# Fitting a minibinder to an MqsR family toxin

This site on a gammaproteobacterial MqsR family toxin, from a type II toxin-antitoxin system, mixes greasy isoleucine and methionine side chains with exposed backbone and several positive charges. A binder must cover the nonpolar patches without stranding polar groups that lose their water.

Target sequence: MVNPDSSVEQTRDVPAYALERICELARNGKVIYGGRRVELDIQENFQMSQEEVCQCIASLDPSHFRHSKLYPGRPKWMDVYCRAWAVDGQTHDLYIKLMLGQNVMTVTLCSFHWQR

Starting binder, 93 residues: QPPPFNLYSEEKAREMIREAVEKLPSGGIFALLYYKNGEYVFIYVADGEAREIRLKSPEDADKLMDYYIAYMFGDLSAEEALRKFEEVKRRNQ

Nothing here has been made or tested in a laboratory; structures and binding effects alike are predictions. Every swap is in the binder, and each design is built on and compared with the current lead, initially the starting binder.

## The second helix and the N-terminal loop

Problem 1. What does E19→H/A20→Q/M72→D do?

Solution. The predicted effect is negative. H19 trades a salt bridge with target K30 for a hydrogen bond. D72 adds hydrogen bonds but loses packing against target N103, and the polar gains may not repay these losses.

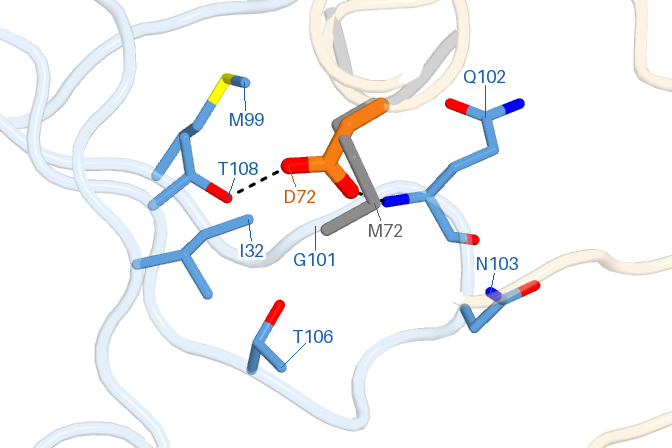
M72→D near target G101, Q102 and T108, with the old side chain gray, the new orange and target residues blue. Here and below, any dashes link polar atoms that lie close in one sampled model; the text goes by what most predictions agree on, which may be fewer bonds.

Problem 2. How does N6→L/E19→R/F73→W fare?

Solution. It is expected to be a much weaker binder. L6 loses hydrogen bonds to target Y33 and E39, and R19 forfeits the salt bridge to target K30. W73 keeps most of the old packing, so the polar losses are likelier culprits.

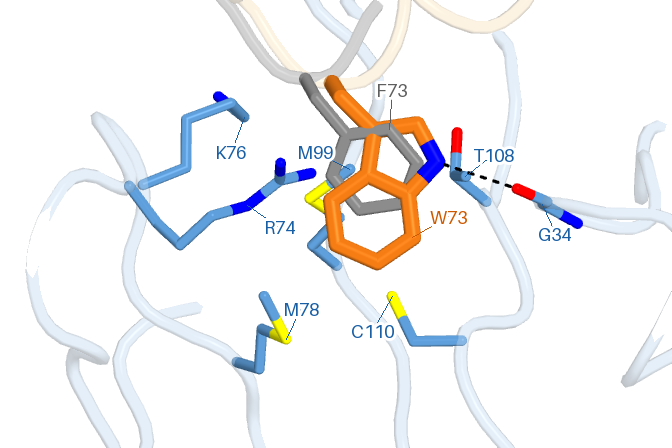
F73→W among target G34, R74, M78 and M99.

Problem 3. What follows from D66→S/Y71→S/M72→F?

Solution. This is predicted to be very harmful. The short serines give up a salt bridge to target R36 and packing against target Q102. F72 reaches target M99 but loses its backbone hydrogen bond with Q102, possibly loosening the helix's hold.

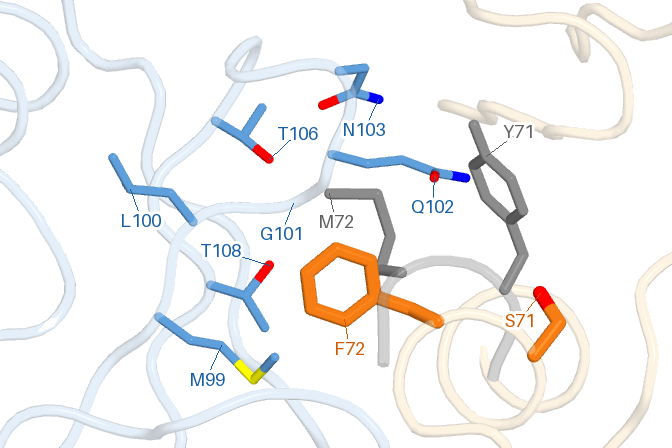
M72→F/Y71→S beside target M99, G101 and Q102.

Problem 4. How does N6→F/L24→R/I29→V compare?

Solution. A weaker binder is expected. F6 rests against target Y33 and Q50 without asparagine's hydrogen bonds, and charged R24 leaves the nonpolar target M105. V29 preserves its backbone bond to target N103.

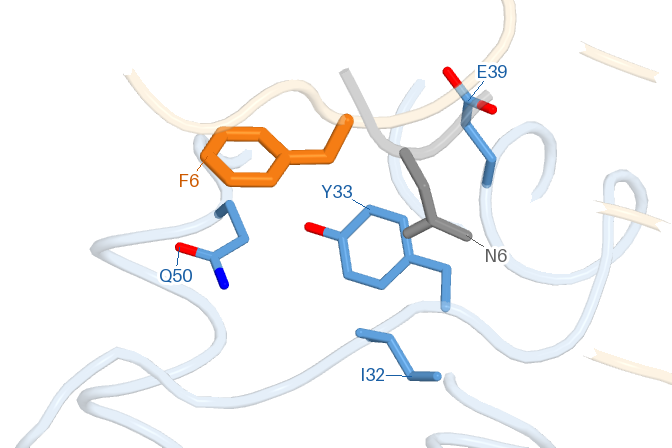
N6→F near target Y33, E39 and Q50.

Problem 5. What about P2→K/L24→A/Y68→F/M72→E?

Solution. It is predicted to be harmless but no improvement, so the current lead stays. A24 loses target M105, and F68 loses the hydrogen bond to target N103. New hydrogen bonds from E72 to target Q102 and T108 may compensate.

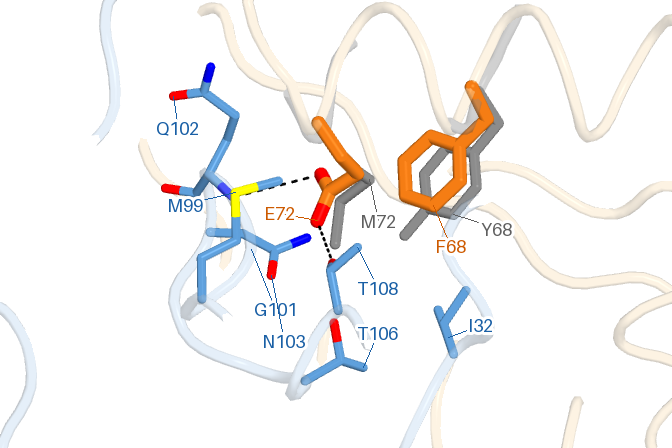
M72→E/Y68→F near target I32, Q102 and T108.

Problem 6. What is the effect of M72→L/F73→M/D75→F?

Solution. This design is expected to be a stronger binder and becomes the current lead. L72 keeps the backbone bond with target Q102 and adds packing against target I32 and T106. F75 exchanges a salt bridge for packing along target R74 and P75. These gains may outweigh the reduced reach of M73, which retains only target M99.

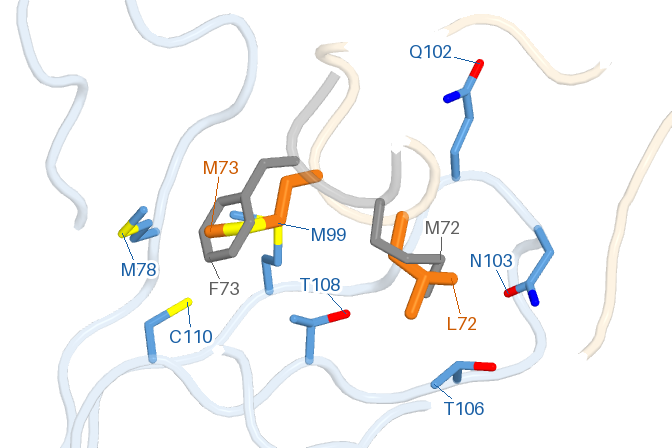
F73→M/M72→L beside target M99, Q102 and T106.

## The loops and the target's charged rim

Problem 7. How does F5→R/Y71→H/G74→R fare?

Solution. The predicted effect is strongly negative. R5 sits close to target R36, and R74 of the binder lies against target K76, suggesting repulsion between positive charges. H71 also loses packing against target Q102 and N103.

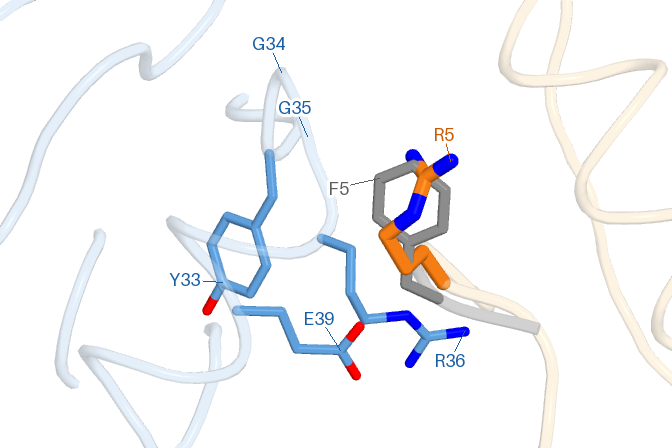
F5→R beside target G35, R36 and E39.

Problem 8. What does N6→E/E19→D/M65→Q/L72→R do?

Solution. A far weaker binder is expected. No reliable bound arrangement emerges, so its contacts are unknown. The swaps remove residues that hydrogen-bond to target Y33, pair with target K30 and cover target I32.

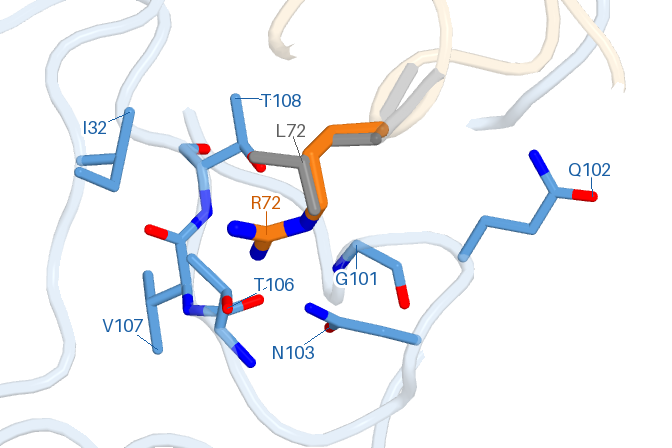
L72→R near target I32, Q102 and T106, with the variant laid onto the earlier design's pose.

Problem 9. What follows from F5→H/N6→V/P25→N?

Solution. The combination is predicted to be harmful. H5 only grazes target E39, V6 loses both packing and hydrogen bonds, and N25 leaves target V104 and M105. New packing by binder L7 apparently falls short of replacing them.

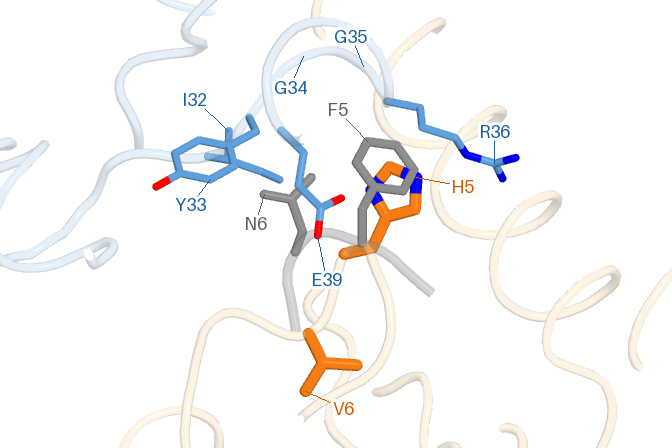
F5→H/N6→V near target Y33, R36 and E39.

Problem 10. How does P25→Y/F30→I/L32→T compare?

Solution. The predicted effect is neutral, and the swaps are not kept. Y25 and the strand residue I30 both still cover target M105. Y25 also bonds to the backbone of target N103, perhaps offsetting losses elsewhere.

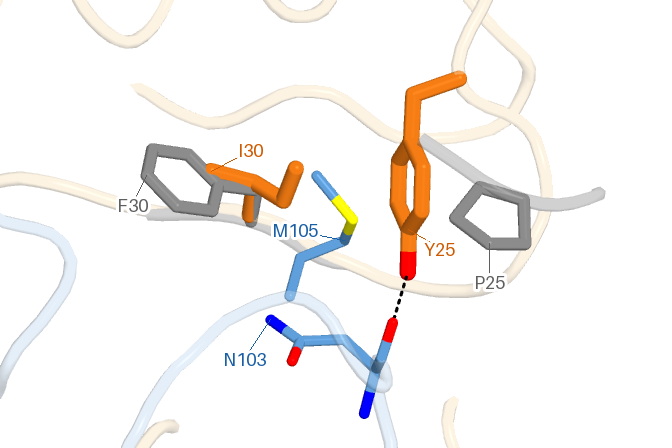
P25→Y/F30→I beside target N103 and M105, with the old binder laid onto the new pose.

Problem 11. What about I29→L/D62→P/L72→M?

Solution. It is expected to be a weaker binder. P62 drops the salt bridge to target R36 and may disturb the second helix. M72 regains target N103 but gives up leucine's packing against target I32 and T106.

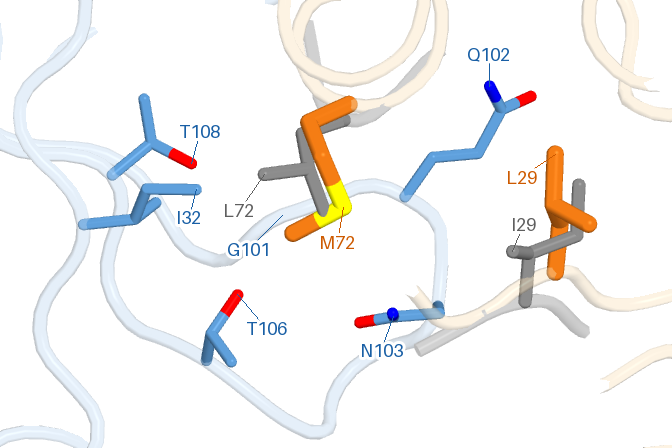
L72→M/I29→L near target I32, N103 and T106.

Problem 12. What is the effect of F5→T/P25→W/M73→V/G74→E?

Solution. It is predicted to be very harmful. T5 replaces broad aromatic packing with a hydrogen bond to target E39, while W25 finds no stable partner. A new salt bridge from E74 to target K76 does not rescue the design.

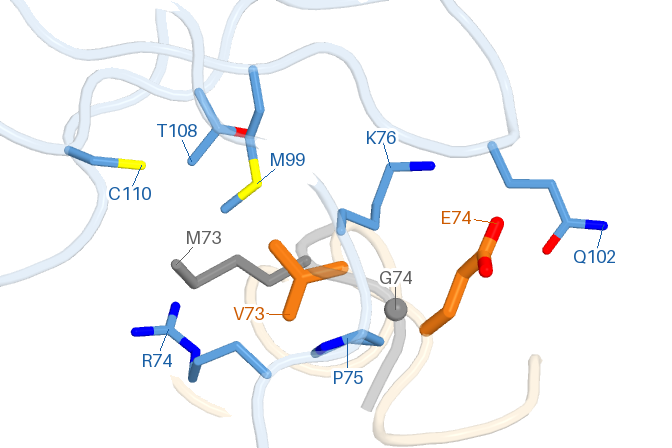
M73→V/G74→E near target K76, M99 and Q102.

## Around the target's glycines

Problem 13. How does Y68→F/L72→S/M73→H fare?

Solution. The predicted effect is negative. Without its hydroxyl, F68 loses hydrogen bonds to target N103 and T106. Small S72 keeps its backbone bond but sheds all of leucine's packing, which may matter more, since F68 was tolerated in design 5.

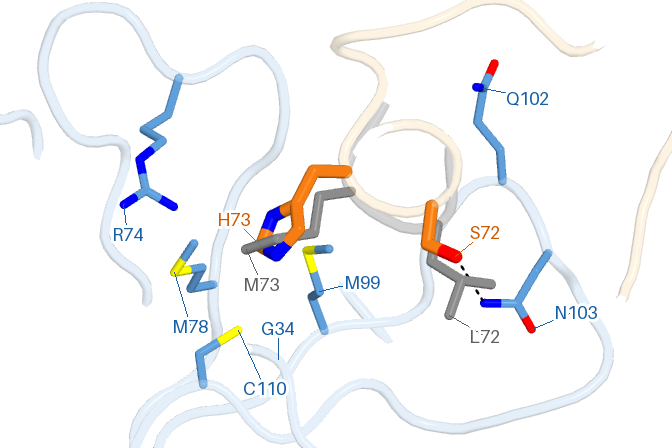
L72→S/M73→H beside target M99, Q102 and N103.

Problem 14. What does F5→Y/P25→E/L55→V/I69→V do?

Solution. These swaps are predicted to be helpful, and this design becomes the current lead. Y5 preserves packing against target G35, R36 and E39. E25 keeps only target V104, V69 keeps only target G34, and V55 makes no lasting contact. The contacts do not explain the gain.

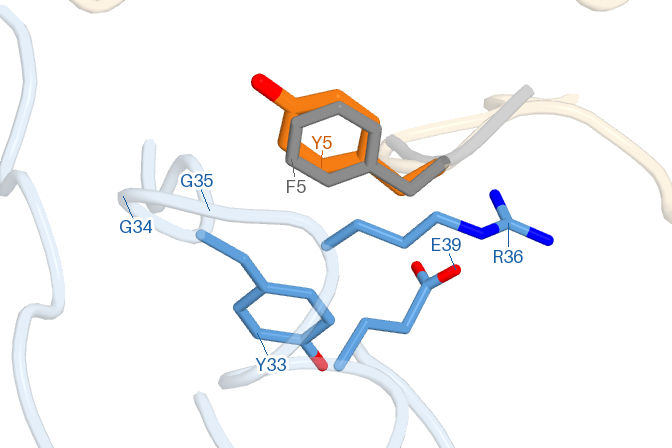
F5→Y against target G35, R36 and E39.

Problem 15. What follows from P3→A/Y5→F/L72→E?

Solution. A weaker binder is expected. A3 loses a backbone bond to target R36, and F5 loses target E39. E72 adds hydrogen bonds, perhaps too little reward for partly burying a charge where leucine sat. Glutamate was tolerated against methionine in design 5, however, so the blame is uncertain.

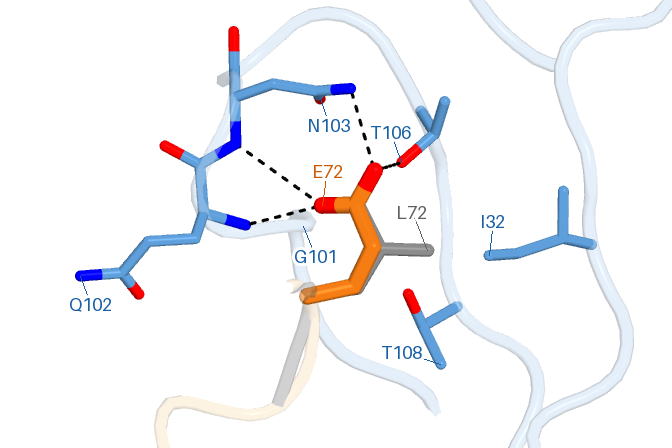
L72→E among target I32, Q102, N103 and T106.

Problem 16. How does N6→W/K23→Y/L72→Q/M73→G compare?

Solution. The predicted effect is severely negative, and the binder cannot be placed with confidence. Plausibly, bulky W6 disrupts the hydrogen bonds to target Y33 and E39, while glycine at binder position 73 leaves target M99 and T108 uncovered.

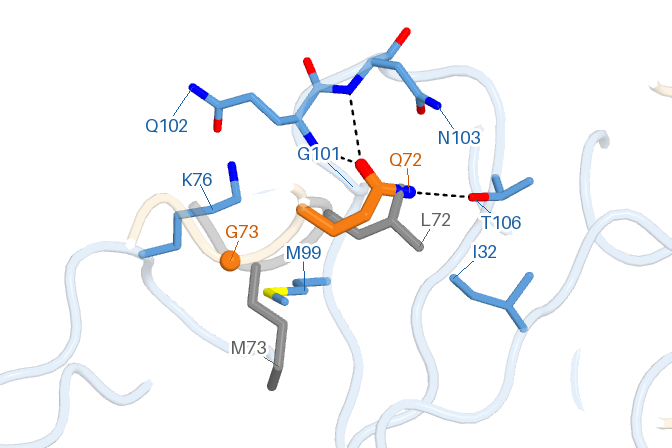
L72→Q/M73→G near target I32, M99 and Q102.

Problem 17. What about Y5→F/N6→S/M73→F/F75→D?

Solution. It is expected to be a much weaker binder. S6 keeps the bond to target Y33 but loses its packing and the bond to target E39. D75 trades packing for a salt bridge with target R74. F73 touches more of the target, yet apparently cannot make up the difference.

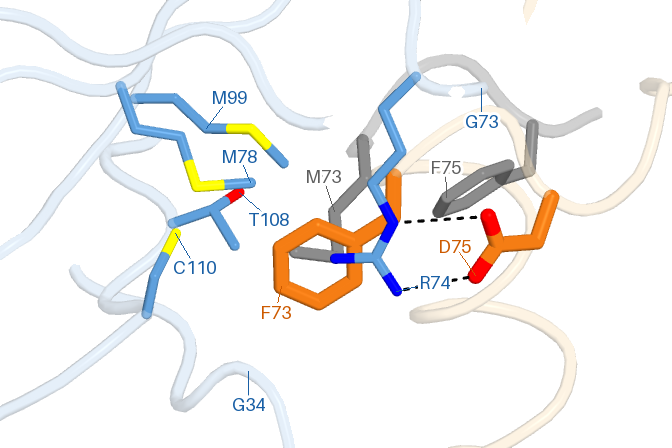
M73→F/F75→D beside target R74, M78 and M99.

## The whole interface

Design 14 is the best overall and is expected to be a far stronger binder than the start. It carries F5→Y/P25→E/L55→V/I69→V/M72→L/F73→M/D75→F, and its interface is modelled with confidence.

Final binder: QPPPYNLYSEEKAREMIREAVEKLESGGIFALLYYKNGEYVFIYVADGEAREIRVKSPEDADKLMDYYVAYLMGFLSAEEALRKFEEVKRRNQ

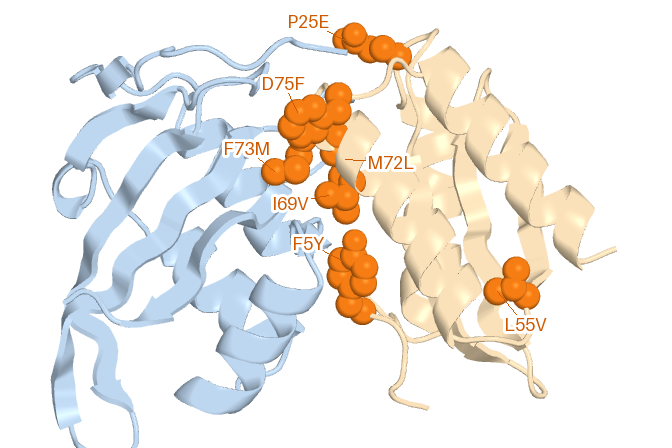
The final complex, with the target pale blue, the binder pale orange and side chains that differ from the start as orange spheres.

Because swaps come in groups, preferences at single positions are inferences. In the binder's N-terminal loop, the predictions favor tyrosine or phenylalanine at 5, lying across target G35, R36 and E39. They favor asparagine at 6, which combines packing with hydrogen bonds; every design replacing it fares worse.

Around the end of the second helix, they favor nonpolar L72, M73 and F75 together, covering target I32, M99 and P75 while keeping the backbone bond to target Q102. Acidic binder residues at 19 and 62 pair with target K30 and R36, whereas position 25 accepts varied side chains.

The predictions argue against placing arginine beside the target's positive charges, removing those salt bridges, or shrinking binder positions 72 and 73. Extra polar contacts generally do not make up for lost packing on this surface.